Scientist: The target is a DUF3800 domain-containing protein from Pseudonocardiaceae: MSLHAFVDESRRRDTYFLAAAVIDPGEVAVLRKLLRGLLFAGQRELHFKKEKPERRKAVLSKLVECGPVVHVYQRDCADSEERARQACLVRMLDDLLDMRLRRLVLDSREERNLHDAQTIRAALGKRPSHSEVVYEHMVSTQEQLLWIADVAAWCAGAGGDWARRVRPLIAKTVVLPDWP

The starting design is a 64-residue minibinder: MSERSRELLRRVDEGLRNGMTIAELEELMDEVREAPPDTPGSYEAFERAQKALLKLRRERRRAA

The predicted pose of the binder on its target:
């Protein structure tokens, strides 16, 4: 059994959040269709953080009904957002490779795609049996499953009622560093 | 897979066989979330509990 992961981020003040939607390949097409169905006329992608609260609640309710699984990683980023991202990505990759990750899709940011690629290659090199993982950077208009990760990362960062509403999707949250 | 993850999976499977309520499944999912990370085991336990919960919620909506 292989898994696909779709990864996006959020930042709230001095905390960085990296979220992975962990998806059975057999469910990818169904979930893409559902996500496109959430768009208003004329939208090409979900702008979750720009939506009104009632719309956000409706989107979350629909996602919870469908039940994709999400993992969240977070780290203090007051000194460096990029270091926080890379630390979260390393830990996330270790976890996903244990789960037989086959395909990894990250939200594309040109200025950091090289660092992501270096991190991924290093993690794969340590695990020759998993070196067949396909990874790619995509923009959210190209891959609707990235919206699940965006929503989860944003809600985790917002906290309070938003974190409670997304909780049914969250299988785990890892706060880094996770050693004393 | 850790012994804790095996125990959580066993409890999910046993609970589903014996009939868990929505509230009981929600509590089990919280317990899975709070367990130390064992990614294959945690994912599997959570996924099974989540699918069962969604099924029960759909059944409740149809009955209402």
């Amino acid at each position: 059994m292989s898994l696909h992961a779709f990864v996006d981020e959020s930042r709230r003040r001095d905390t960085y959040f990296l979220a992975a939607a962990v998806i059975d390949p057999g469910e990818v097409a169904v979930l893409r269709k559902l996500l496109r169905g959430l768009l208003f006329a004329g939208q090409r992608e979900l702008h979750f953080k720009k939506e009104k609260p009632e719309r956000r609640k409706a989107v979350l309710s629909k996602l919870v009904e469908c039940g994709p699984v999400v993992h969240v990683y977070q780290r203090d980023c007051a000194d460096s957002e990029e270091r926080a991202r890379q630390a979260c990505l390393v830990r996330m990759l270790d976890d996903l490779l244990d789960m037989r990750l086959r395909r990894l899709v990250l939200d594309s940011r040109e200025e950091r795609n090289l660092h992501d690629a270096q991190t991924i290659r290093a993690a794969l090199g340590k695990r020759p049996s998993h070196s067949e993982v396909v990874y790619e950077h995509m923009v959210s208009t190209q891959e609707q499953l990235l919206w699940i990760a965006d929503v989860a990362a944003w809600c985790a960062g917002a906290g309070g009622d938003w974190a409670r509403r997304v909780r049914p999707l969250i299988a785990k949250t890892v706060v880094l560093p996770d050693w004393p | 897979m850790s012994e804790r993850s095996r125990e959580l999976l066993r409890r999910v499977d046993e609970g589903l066989r014996n009939g868990m309520t929505i509230a009981e499944l929600e509590e089990l999912m919280d317990e899975v979330r709070e367990a130390p990370p064992d990614t294959p085991g945690s994912y599997e336990a959570f996924e099974r509990a989540q699918k069962a919960l969604l099924k029960l919620r759909r059944e409740r909506r149809r009955a209402a």

How does it sit?

Colleague: Its third helix lays Tyr43 and Phe46 on a hydrophobic stretch around the target's Val69, with Gln50 and Leu54 touching farther along. The binder's Asp30 and Arg33, on the second helix, meet the target's Arg167, while Thr39, in the connecting loop, hydrogen-bonds to the target's Asp95 and Lys172. All structures and binding effects here are a prediction model's presumably reasonable guesses, not measurements.

Scientist: What does Tyr43Glu do to the binder?

Colleague: It ranks far worse than the starting design, our baseline. Tyr43 rests on the target's Leu3, Val22, Val69 and Met99, and the mutant has no reliable placement. A short, charged side chain probably cannot replace a ring on that greasy surface.

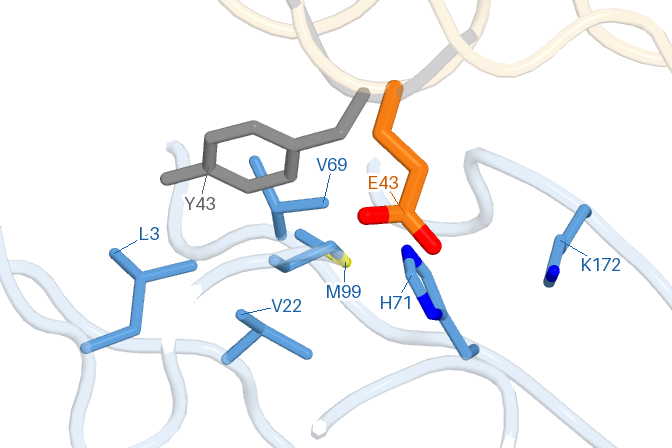
Tyr43Glu overlaid on the baseline pose near Leu3, Val22, Val69 and Met99, with the old side chain gray, the new one orange and target residues blue. Here and below, any dashes link polar atoms that lie close in one sampled model; the description keeps to bonds found in a majority of the models.

Scientist: And Tyr43Arg?

Colleague: That is predicted to impair binding severely, leaving the docking uncertain. Arginine is longer, but it too presumably loses the ring's fit and brings charge into a nonpolar patch.

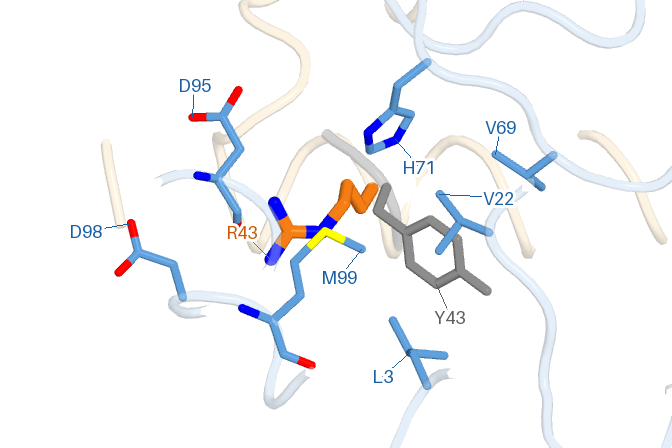
Tyr43Arg overlaid on the baseline pose near the target's Leu3, Val22, Val69 and Met99.

Scientist: What about Lys51Asn, farther down that helix?

Colleague: The mutant ranks far worse. Lys51 only grazes the target's Glu27, so the contacts hardly explain why no dependable complex emerges. Lost charge attraction or a less stable helix might contribute.

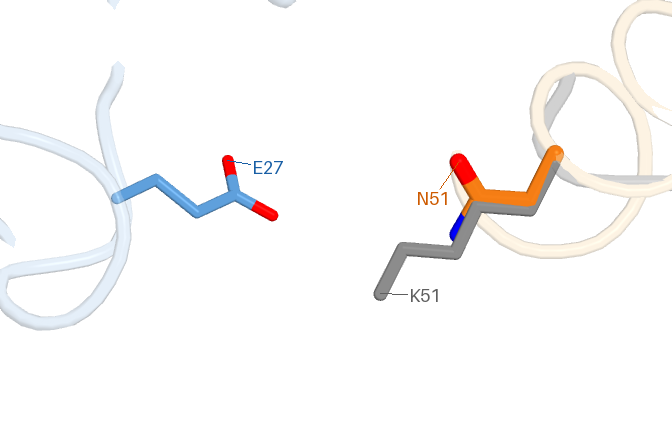
Lys51Asn overlaid on the baseline pose beside the target's Glu27.

Scientist: How does Phe46Met fare?

Colleague: It is predicted to be very harmful. Phe46 nestles against the target's Val69, Leu169, Ile170 and Ala171, and with methionine the binder has no convincing position. A flexible chain may be a poor substitute for a flat ring.

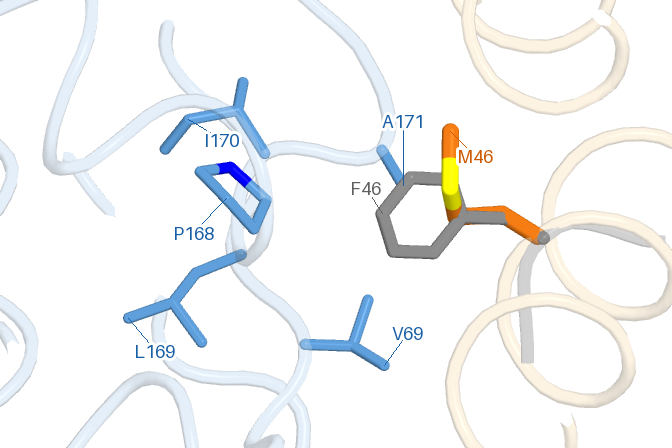
Phe46Met overlaid on the baseline pose near the target's Val69, Leu169, Ile170 and Ala171.

Scientist: And Pro37Arg, in the loop?

Colleague: It ranks far below the baseline, with an unreliable pose. Pro37 merely brushes the target's Arg91 and Lys172. Arginine could repel both, or the loop may need proline's stiffness, but such faint contacts cannot settle it.

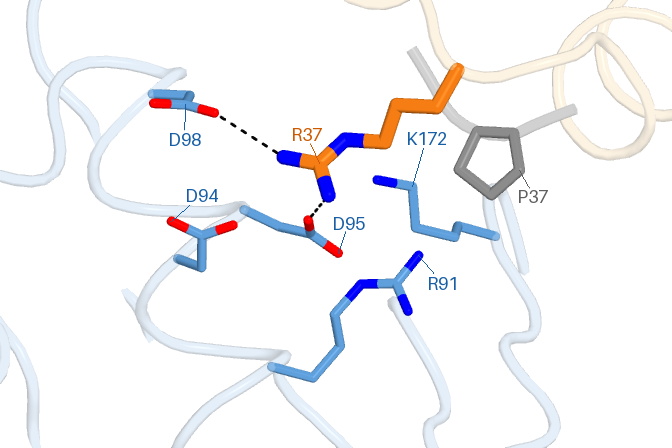
Pro37Arg near the target's Arg91, Asp95 and Lys172.

Scientist: What happens with Phe46Val?

Colleague: The swap is predicted to impair binding greatly, and the docking is unresolved. Valine is hydrophobic but probably too short to span the target's surface from Val69 to Ala171 as the ring does.

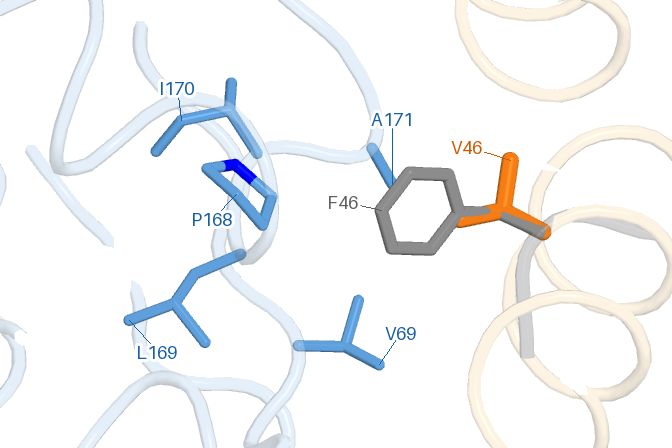
Phe46Val overlaid on the baseline pose near the target's Val69, Leu169 and Ala171.

Scientist: How about Asp30Pro, in the second helix?

Colleague: That ranks far worse, with no trustworthy arrangement. Asp30 forms a salt bridge with the target's Arg167. Proline removes the charge and tends to break helices, and either could be responsible.

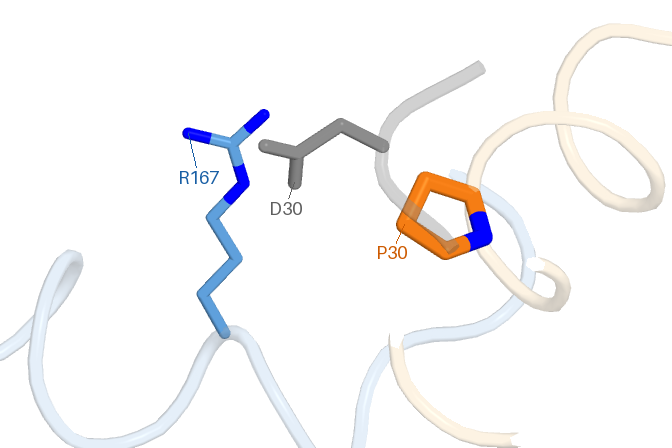
Asp30Pro beside the target's Arg167.

Scientist: What does Tyr43Trp do?

Colleague: It is predicted to be very harmful, and the binder's placement becomes doubtful. Aromatic character alone seems insufficient: the double ring may be too bulky for tyrosine's spot between the target's Val22 and Met99.

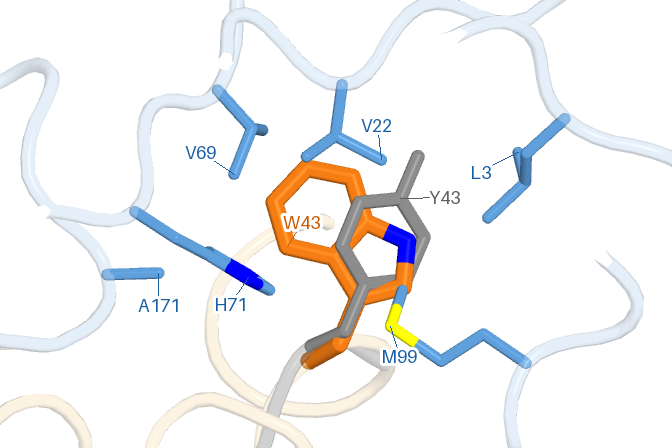
Tyr43Trp overlaid on the baseline pose near the target's Leu3, Val22, Val69 and Met99.

Scientist: And Phe46Leu?

Colleague: Leucine ranks far worse and yields no credible complex. Its branched shape presumably cannot reproduce the ring's packing against the target's Val69 and Leu169.

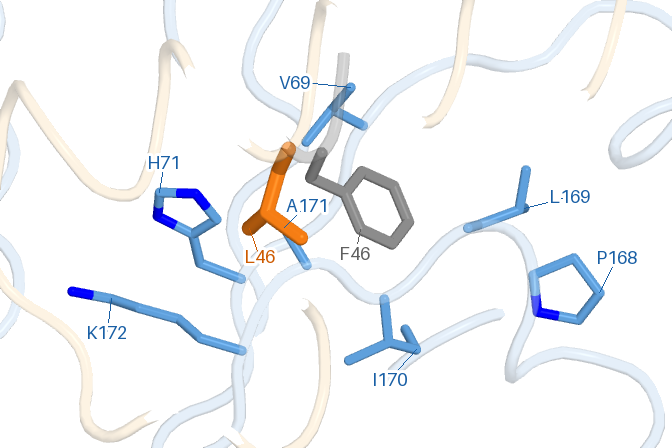
Phe46Leu overlaid on the baseline pose near the target's Val69, Leu169, Ile170 and Ala171.

Scientist: Where does Arg33Phe rank?

Colleague: Far worse, without a settled pose. Arg33 lies against the target's Arg167 despite their shared charge, and hydrogen-bonds to the backbone of Arg167 and Ile170. Phenylalanine cannot make those bonds, which likely outweighs any relief from repulsion.

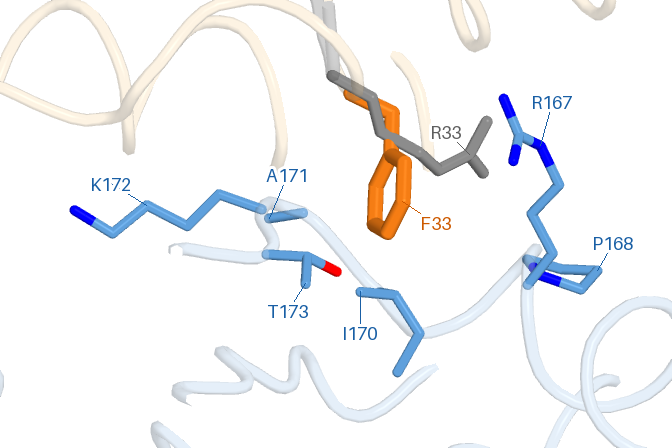
Arg33Phe overlaid on the baseline pose near the target's Arg167 and Ile170.

Scientist: What about Pro40Leu, at the start of the third helix?

Colleague: It ranks far better and becomes the baseline. Pro40 hardly reaches the target's Asp98 and Met99, whereas leucine packs against Met99, plausibly extending the hydrophobic contact. The binder's Tyr43 also gains a hydrogen bond to the target's Val22 backbone. The binder's Glu47 now rests on the target's Val69, though close to the like-charged Glu27.

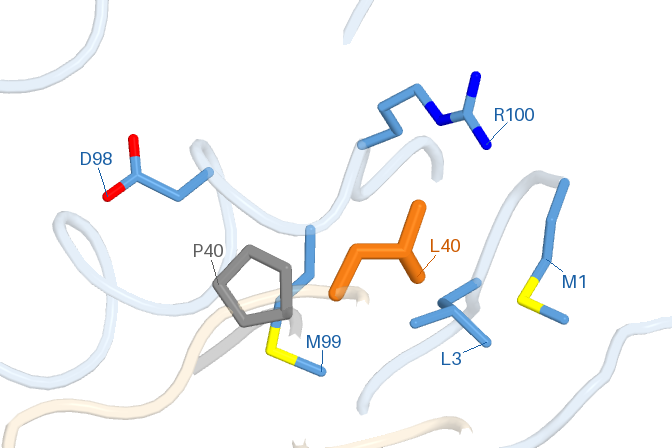
Pro40Leu near the target's Met1, Leu3, Asp98 and Met99.

Scientist: How does Gln50Tyr compare with that?

Colleague: It ranks worse, so glutamine stays. Gln50 touches the target's Gly67 and hydrogen-bonds to the Pro168 backbone. Tyrosine bonds to the Val64 backbone instead and lies against Gly67, Pro168 and Leu169. The added packing apparently does not make up for the original bond.

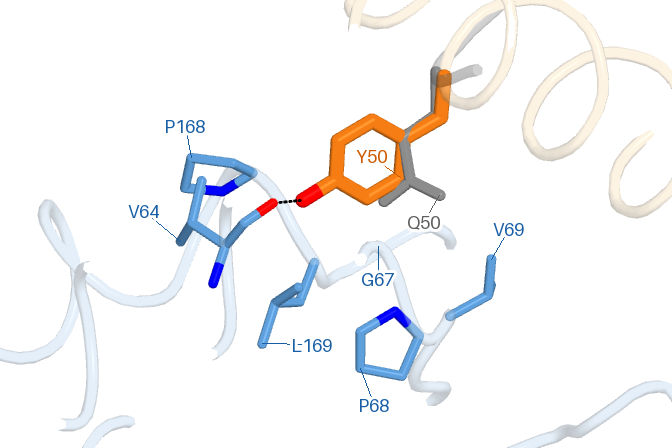
Gln50Tyr near the target's Val64, Gly67, Pro168 and Leu169.

Scientist: And Phe46Tyr?

Colleague: It is predicted to impair binding badly, with no firm docking. The only addition is a hydroxyl, which may lack room or a partner among the target's Val69, Leu169, Ile170 and Ala171. With the other swaps here, that suggests a close fit to phenylalanine.

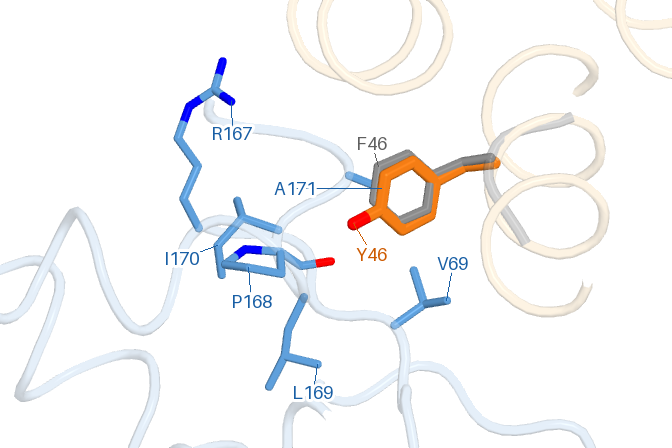
Phe46Tyr overlaid on the baseline pose near the target's Val69, Leu169, Ile170 and Ala171.

Scientist: What does Thr39Pro do in the loop?

Colleague: It is predicted to be helpful, and joins Leu40 in the baseline. In the Leu40 design, Thr39 only skims the target's Met99. Proline sits against Asp98 and Met99, while the binder's Leu54 loses contact with the target's Glu65. The loop may simply settle more favorably without threonine.

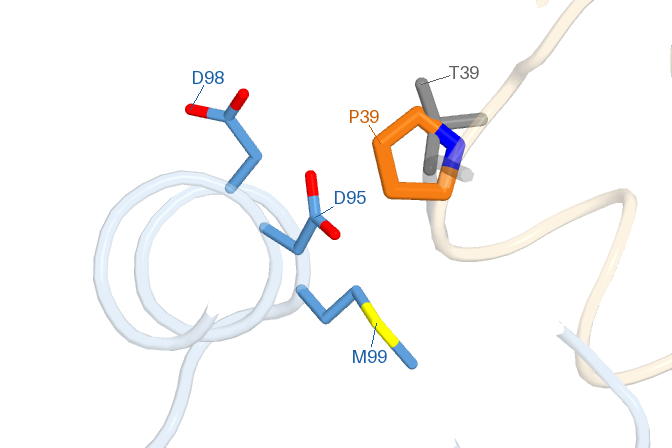
Thr39Pro near the target's Asp95, Asp98 and Met99.

Scientist: How about Glu47Arg, in the third helix?

Colleague: The mutant ranks better, and the swap is kept. Glu47 sits near the target's Glu27, negative against negative. Arginine forms salt bridges with both Asp24 and Glu27, so repulsion probably turns into attraction.

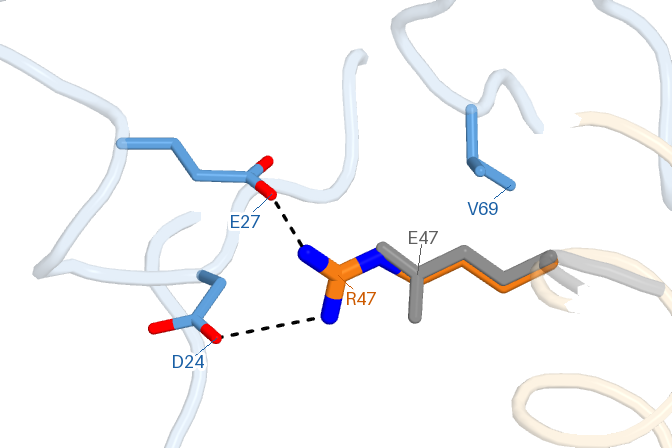
Glu47Arg near the target's Asp24, Glu27 and Val69.

Scientist: And Pro39Glu?

Colleague: It is predicted to improve binding, so glutamate replaces proline in the baseline. Pro39 leans on the target's Met99, which glutamate scarcely touches, so its own contacts don't explain the gain. However, the binder's Val32 and Ala35 gain backbone hydrogen bonds to the target's Lys172, and the binder's Pro37 meets the target's Val174. The benefit may come from a reseated loop.

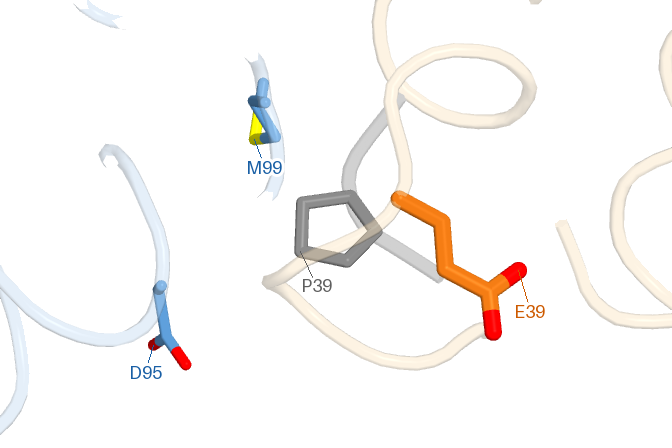
Pro39Glu near the target's Asp95 and Met99.

Scientist: Which design comes out best overall?

Colleague: Thr39Glu/Pro40Leu/Glu47Arg, which ranks far better than the start and has a confidently predicted interface: MSERSRELLRRVDEGLRNGMTIAELEELMDEVREAPPDELGSYEAFRRAQKALLKLRRERRRAA

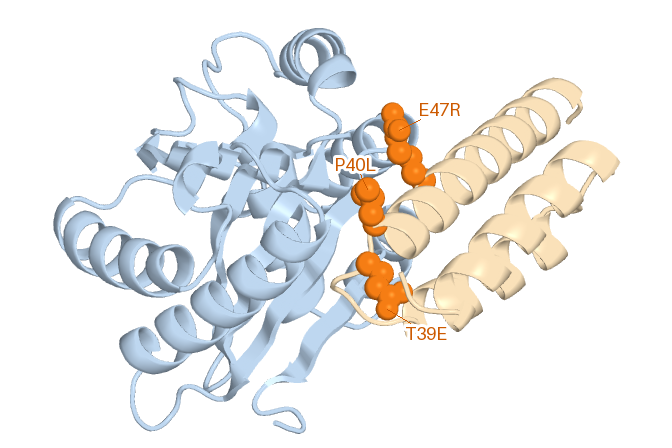
The final complex, with the target pale blue, the binder pale orange and side chains that differ from the start as orange spheres.

Scientist: So what does this target want from a binder?

Colleague: The predictions favor a hydrophobic center with Tyr43 and Phe46, where every replacement, even an aromatic one, ranks far worse. Beside them they favor leucine at 40, which in the final model lies on the target's Met1.

Around that center, they favor positive side chains, Arg47 and Lys51, facing the target's acidic Asp24/Glu27 patch, and Asp30 opposite its Arg167. The binder's Arg33 and Gln50 supply hydrogen bonds to the target's backbone. In the loop, Pro37 and Glu39 are preferred, seemingly letting the binder lie along the target's strand at Lys172.

The predictions argue against charging or reshaping the central rings, trading those backbone-bonding side chains for aromatics, placing an acid near the target's Glu27, or putting proline at 30. Lightly touching residues, like the binder's Pro37 and Lys51 at the start, should not be assumed free to change.